How does a small protein grip a surface where exposed greasy side chains sit right beside polar groups? The nonpolar patches favor being covered, but covering a polar group strips away its water, and something has to replace those hydrogen bonds. That was the problem on our target, an acyl-ACP thioesterase N-terminal hotdog domain-containing protein from Flavobacteriia. All structures and binding changes here came from computer prediction, with nothing measured at the bench.

The target sequence: MSSAHYQMKVDVVLEHIDGLGHVNNVQYLFWVQEVAKAHWDALTASIEDAEGIWVVRNHFIEYKRPALLGNRLRIETVVKTVRGPLSERFVSIKNDVTDKLLVQCTTSWCYLELKNRRPMAVPETIQKLLLAD

The starting 89-residue minibinder: MSNEEKIKKQIKRILLMFKFLIQLIITLLERIINFLKSGDRSKDAVKEFKDDVKENIENIKNVIKQIARAIKKLLKLLGGEEVSDNDLQ

This is the structural model for those sequences.
Amino acid sequence: MSSAHYQMKVDVVLEHIDGLGHVNNVQYLFWVQEVAKAHWDALTASIEDAEGIWVVRNHFIEYKRPALLGNRLRIETVVKTVRGPLSERFVSIKNDVTDKLLVQCTTSWCYLELKNRRPMAVPETIQKLLLAD
Amino acid sequence: MSNEEKIKKQIKRILLMFKFLIQLIITLLERIINFLKSGDRSKDAVKEFKDDVKENIENIKNVIKQIARAIKKLLKLLGGEEVSDNDLQ
Repeated sequence: MSSAHYQMKVDVVLEHIDGLGHVNNVQYLFWVQEVAKAHWDALTASIEDAEGIWVVRNHFIEYKRPALLGNRLRIETVVKTVRGPLSERFVSIKNDVTDKLLVQCTTSWCYLELKNRRPMAVPETIQKLLLAD
Repeated sequence: MSNEEKIKKQIKRILLMFKFLIQLIITLLERIINFLKSGDRSKDAVKEFKDDVKENIENIKNVIKQIARAIKKLLKLLGGEEVSDNDLQ
């Protein structure tokens, strides 16, 4: 639909499960970063050499309901704001069968110039792709 | 990792999956018993019950599929075939 929105689906397997039978809390952050990367890759597929790279500044993650072995997860993401070199990305992780929210996360990303690795303002063309609607 | 170590690891994985499967089945049965004991048949209670049962059943089905795949990979290891760590799941 909109280029601003992206989703992926993940099956919960044994490698994701800690000793309590729940998905490990660190595993959710892996998926948060994976869906962000997948969204960015999809948005920039036609651009051979992007001038910058994204690095995480922080995550604010909330664990509302555990995921279990055999769950199918729907991981949805959208970029909420872009200001200078910074973007704020929202991710929700839901049970795909029941639509219940399991985890939500807001991530602050910083855009760095590829050559010197210093923060640079997100170009207007990229802002439009991230915020399209 | 040696092939023998891969076989032992895969057996442990399959045993853990069965443990979690049994736990899911017990949870489903306990949920049904608790709903029957509550006597609450309001629209909200019935909806919550149906959602919980649907989720548990879907989880059980998915774990059964994962166990079947894990057993197939164990058979490949026992036959001397090379199986990657990603494929052991």

The binder's first helix lay against the target's Leu14, Ile17, Gly21 and Leu69. Its second helix ran from the target's Lys100, Thr98, Val97 and Asn95, past Asn71 and Gly70, to Val12. This design was our initial running best.

We began on the first helix with L16K and F20Y, a pair predicted to be neutral. Lys16 still leaned on the target's Leu14, presumably through its methylenes, and Tyr20 covered the same patch as Phe20 had.

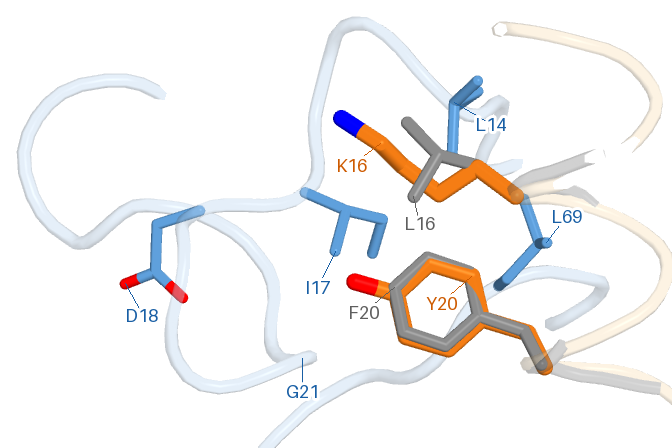
L16K and F20Y near target Leu14, Ile17, Gly21 and Leu69, with old side chains gray, new ones orange and target residues blue. Throughout, dashed lines are the polar contacts of just the one model drawn; only those that persist from model to model count as bonds in the text.

Combining F20Y with Q66N was predicted to be strongly deleterious, and no reliable complex emerged. Tyrosine had just been tolerated, so suspicion fell on the second helix, where a shorter Asn66 might miss the hydrogen bond Gln66 made to the target's Val12 backbone.

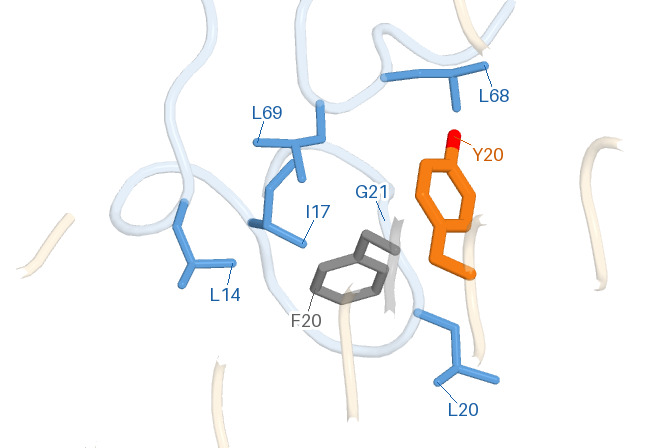
F20Y beside target Leu14, Ile17, Gly21 and Leu69.

N62D, on its own, was predicted to be severely deleterious. Asn62, on the second helix, had hydrogen-bonded to the target's Gly70 backbone. Aspartate has nearly the same shape, but it is charged and cannot donate a hydrogen bond, which may be why the variant could not be placed convincingly.

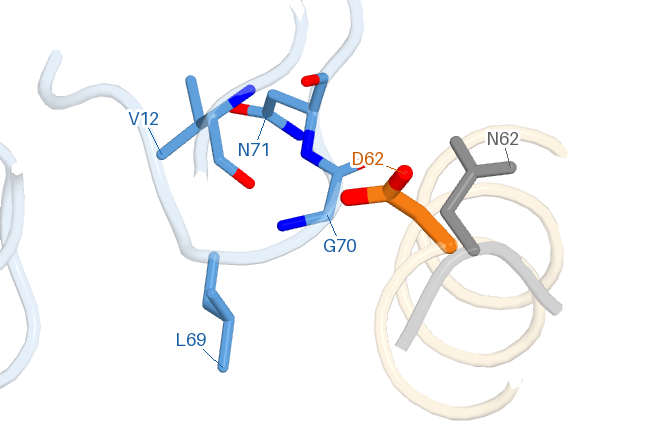
N62D overlaid on the earlier pose, near target Leu69, Gly70 and Asn71.

For L16W with Q89K, the prediction was deleterious. Trp16 spread from the target's Leu14 onto Ile17, Gly21 and Leu69, apparently crowding out the binder's Phe20, which lost its hold on Leu14, Ile17 and Gly21. At the binder's tail, Lys89 gave up Gln89's hydrogen bond to target Glu15.

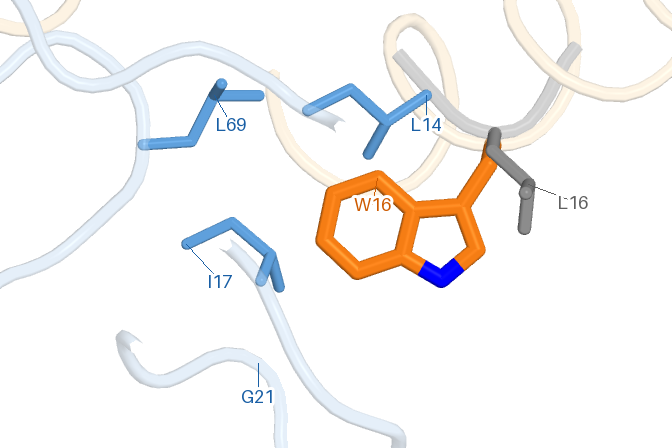
L16W against target Leu14, Ile17, Gly21 and Leu69.

L24V with D52P came out neutral in the prediction. Leu24, on the first helix, had only grazed the target's Leu68 and Leu69, and valine made no lasting contact. Pro52, on the second, lost the salt bridge to target Lys100, suggesting that this ion pair was dispensable.

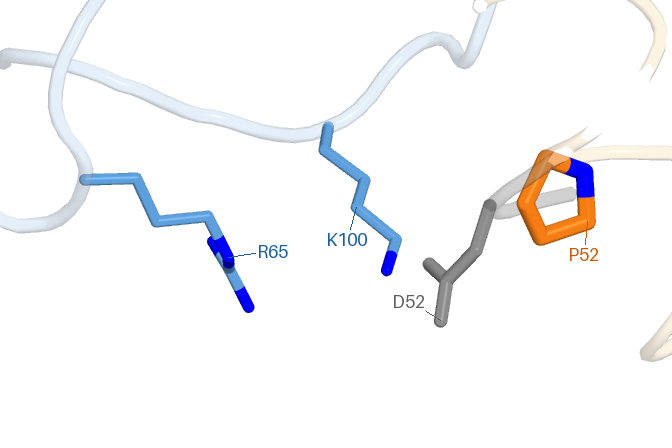
D52P near target Arg65 and Lys100.

L24M was likewise predicted to be neutral. Methionine merely brushed the target's Leu69, so this position seemed too peripheral to matter much.

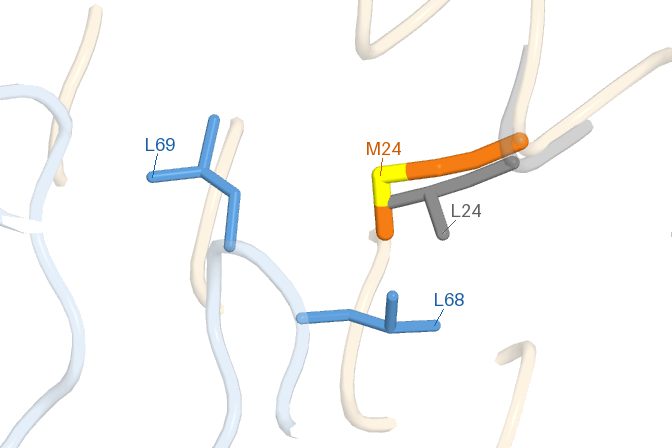
L24M beside target Leu68 and Leu69.

Next came K54Q and V63A on the second helix, predicted to be highly deleterious. Lys54 had rested on the target's Val97, and Val63 on Leu69. No dependable pose remained to inspect, but the lysine's contact had vanished harmlessly in earlier variants, pointing toward alanine being too small to cover Leu69.

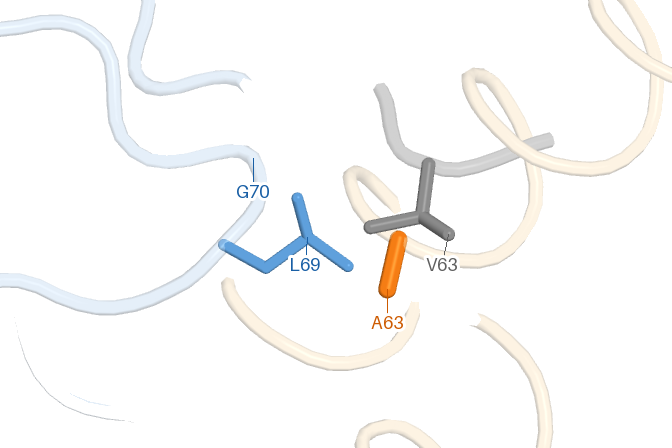
V63A near target Leu69 and Gly70.

R13F with E58D was also predicted to be strongly deleterious, leaving the docking uncertain. Arg13, on the first helix, had lain on the target's Leu14 and paired with Glu15, an ionic role phenylalanine cannot fill. Asp58, on the second, offered less carbon than Glu58 to target Val97. Either edit could have been responsible.

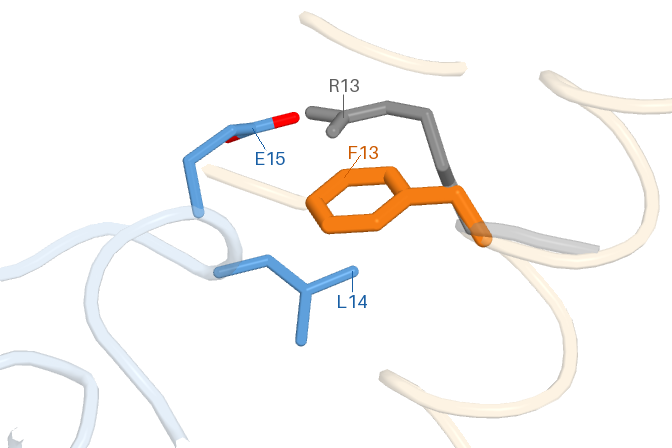
R13F overlaid on the earlier pose, by target Leu14 and Glu15.

The single edit D51L was predicted to be beneficial. Asp51, on the second helix, had hardly reached the target's Thr98, whereas leucine packed against it. A nonpolar side chain probably suited threonine's methyl group better than a carboxylate did. This variant became the running best.

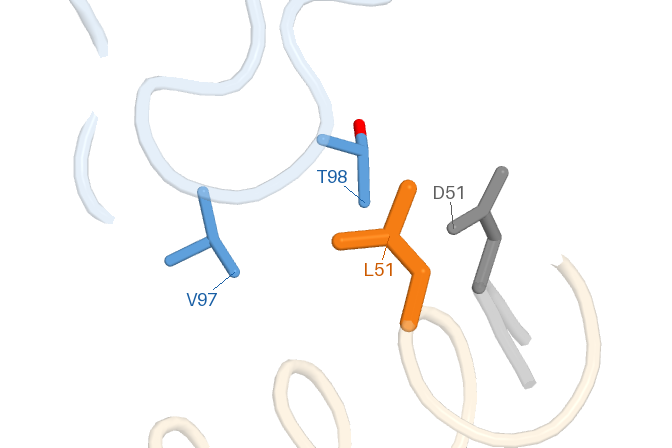
D51L beside target Val97 and Thr98.

On that background, D52W with E55L was predicted to be severely deleterious, with no trustworthy pose. Asp52 had been only marginally touching the target's Lys100, but Glu55 had hydrogen-bonded to Asn95 while lying on Val97 and Thr98. Leucine cannot make that bond, although the tryptophan's bulk may also have interfered.

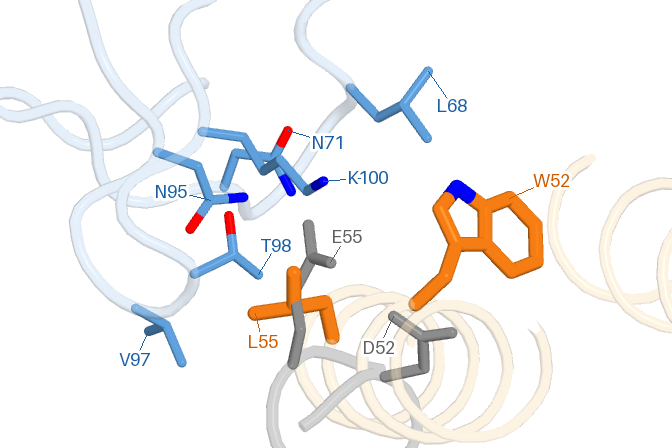
D52W and E55L near target Asn95, Val97, Thr98 and Lys100.

Strongly deleterious was also the prediction for L16E with V63F, whose binding mode was unresolved. Glu16 would bring a negative charge to the target's greasy Leu14, close to Glu15, while Phe63 might overfill the space valine had occupied against target Leu69.

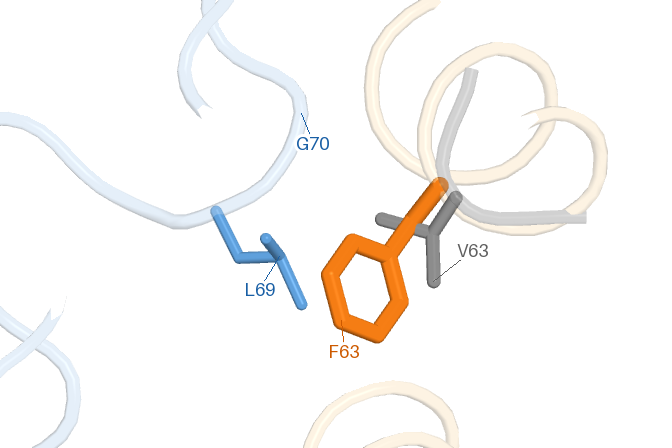
V63F overlaid on the earlier pose, near target Leu69 and Gly70.

F20Y returned alongside E55D, and the pair was predicted to be beneficial. Tyr20 kept the phenylalanine's contacts, and the shorter Asp55 still bonded to the target's Asn95 and lay on Val97 and Thr98, although the binder's Leu51 eased off Thr98. These contacts did not explain the gain or say which edit supplied it. Both were carried into the new running best.

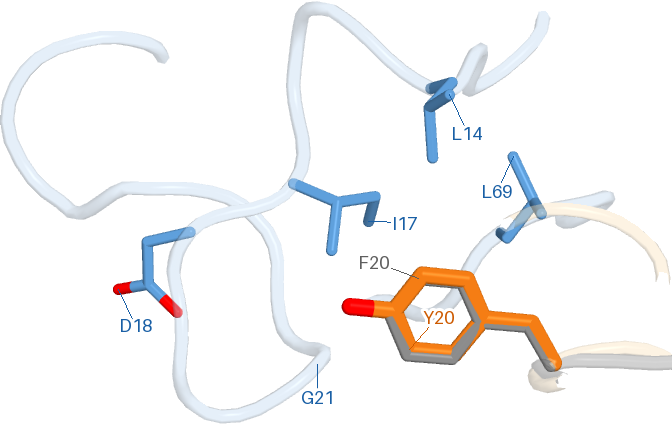
F20Y against target Leu14, Ile17, Gly21 and Leu69.

Q89R was predicted to be neutral. Gln89 had rested against the target's Glu15, and arginine scarcely met it despite their opposite charges, perhaps because the chain's end is mobile.

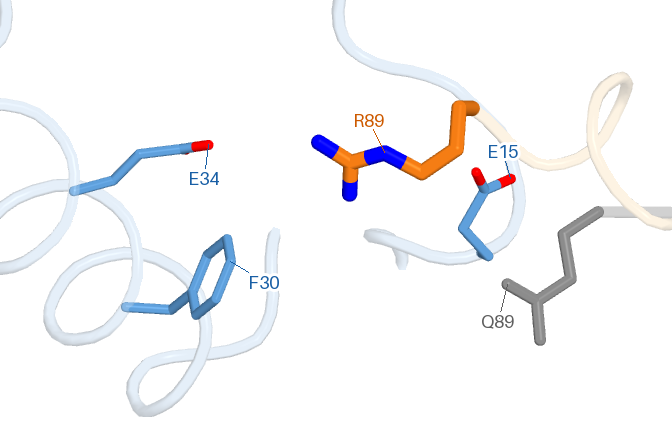
Q89R near target Glu15, Phe30 and Glu34, with the old binder overlaid on the new pose.

Y20F with N59Y was predicted to be highly deleterious and gave no credible complex. Phe20 had been accommodated before, making the second-helix edit the likelier cause. Asn59 had sat against the target's Gly70 and hydrogen-bonded to Asn71, where an aromatic ring may not fit.

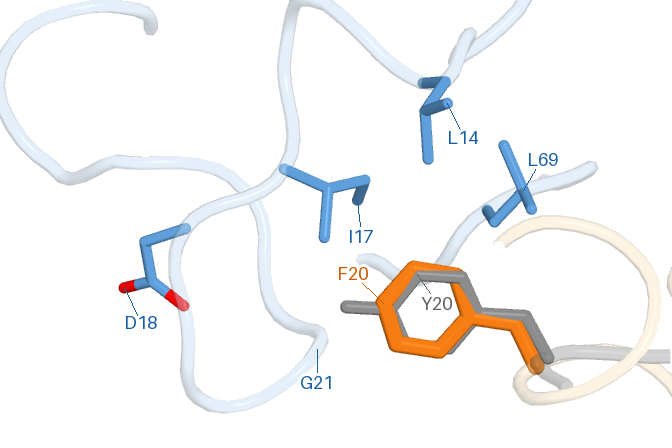
Y20F beside target Leu14, Ile17, Gly21 and Leu69.

E58V with N59Q was predicted to be beneficial. Glu58 had by now only skimmed the target's Val97, and valine settled onto it, nonpolar against nonpolar. Gln59 stayed on target Gly70 and Asn71 but moved its hydrogen bond from Asn71 to the Leu69 backbone. The binder's Tyr20 left target Ile17, and its Glu48 lost a salt bridge to target Lys100. Either edit could have helped, and both entered the running best.

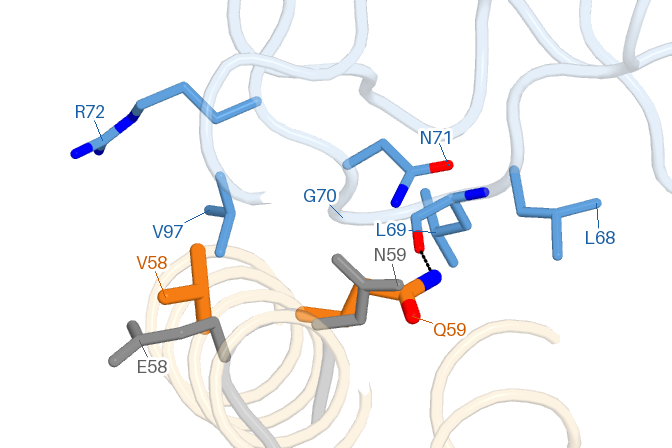
E58V and N59Q near target Leu69, Gly70, Asn71 and Val97.

The prediction for Y20K with D55T was strongly deleterious, without a reliable pose. Lysine would replace the ring covering the target's Leu14, Gly21 and Leu69 with a flexible, charged chain, and threonine would remove the carboxylate bonded to target Asn95.

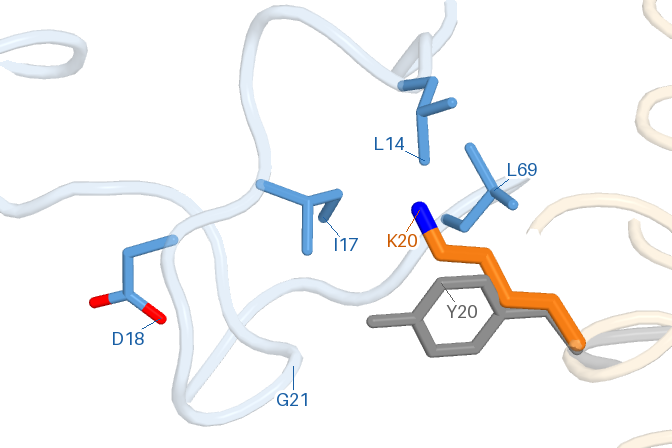
Y20K overlaid on the earlier pose, near target Leu14, Gly21 and Leu69.

L16G with L51Q was predicted to be severely deleterious, and again the placement was uncertain. Glycine left no side chain for the target's Leu14 and could have loosened the first helix. Leu51 had been only lightly touching target Val97 and Thr98, but its replacement could not be ruled out as a cause.

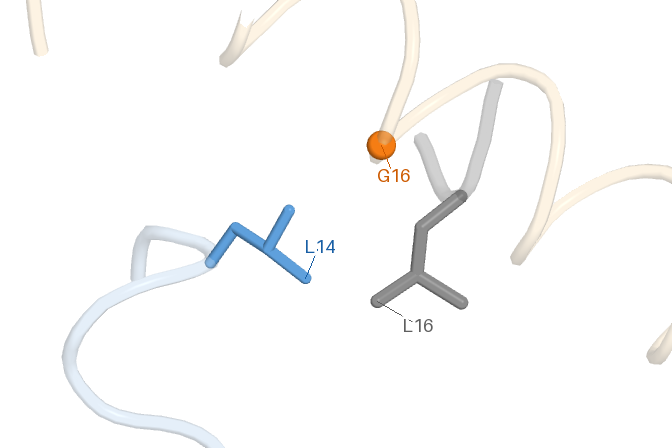
L16G beside target Leu14.

Alone, D55T was predicted to be strongly deleterious. Thr55 kept contact with the target's Thr98 but lost Val97 and the hydrogen bond to Asn95. The binder's Gln59 also slipped off target Asn71, and its Asp52 parted from target Lys100. Threonine was probably a poor partner for Asn95, and this edit could have sufficed to explain the earlier result with Y20K.

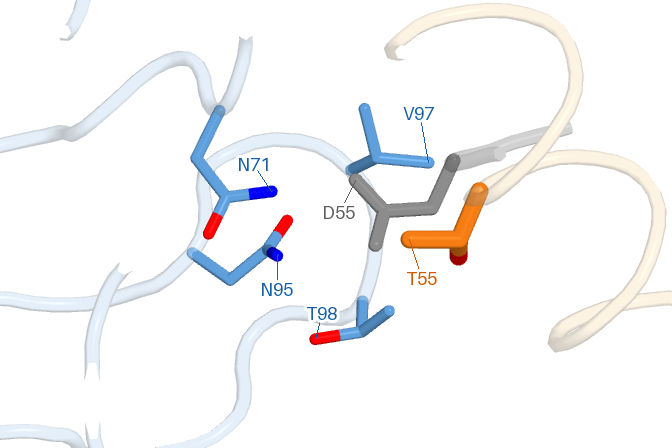
D55T near target Asn71, Asn95, Val97 and Thr98.

N62T with Q66V was predicted to be highly deleterious. Thr62 still touched the target's Gly70, and Val66 its Val13, but the hydrogen bonds to the Gly70 and Val12 backbones were gone. The binder's Leu16 and Tyr20 also came away from target Leu14, though Tyr20 gained a bond to the Leu69 backbone. Packing, it seemed, could not stand in for those amides.

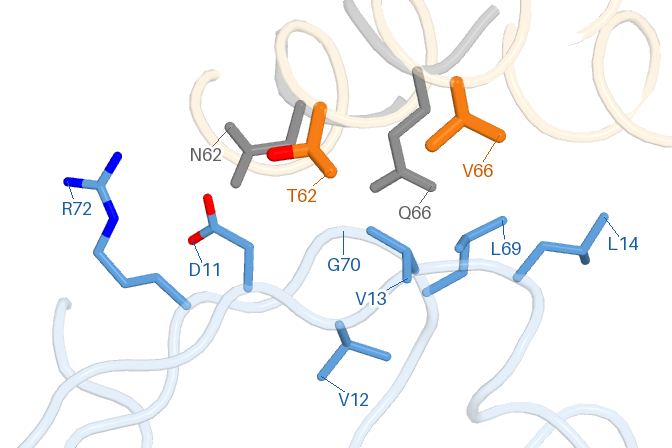
N62T and Q66V near target Val12, Val13 and Gly70.

The overall best therefore carried F20Y, D51L, E55D, E58V and N59Q. It was predicted to bind far better than the starting design, with a confidently modelled interface.

Its sequence: MSNEEKIKKQIKRILLMFKYLIQLIITLLERIINFLKSGDRSKDAVKEFKLDVKDNIVQIKNVIKQIARAIKKLLKLLGGEEVSDNDLQ

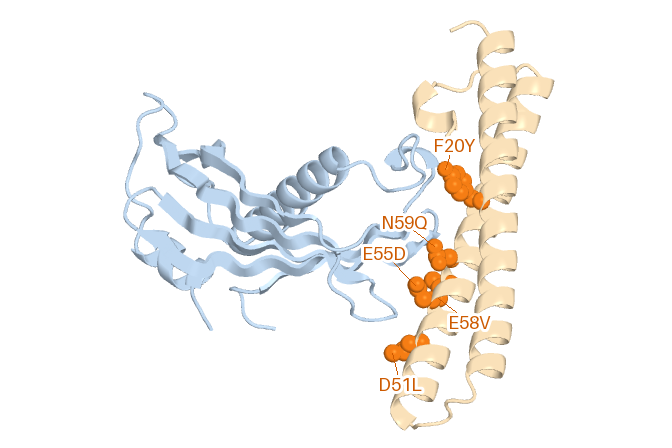
The final complex, with the target pale blue, the binder pale orange and side chains changed from the start as orange spheres.

So what did this target want? The predictions favored precisely placed polar groups along the binder's second helix: Asn62 for the target's Gly70 backbone, Gln66 for its Val12 backbone, Gln59 for its Leu69 backbone, and a carboxylate at position 55 for its Asn95. The evidence was cleanest at positions 55 and 62, where single edits had large effects.

Around those groups, the predictions favored moderately sized nonpolar side chains, with the binder's Leu51 near target Thr98, Val58 on target Val97 and Val63 on target Leu69. On the first helix, they favored an aromatic ring at position 20, with Arg13, Leu16 and Met17 covering target Leu14, although lysine was tolerated at 16. Binder positions 24, 52 and 89 looked more forgiving.

The predictions argued most directly against aspartate at binder position 62 and threonine at 55. More tentatively, since these came from paired edits, they argued against bulky rings at 16, 59 and 63, against shrinking 16 or 63, and against shortening the side chain at 66.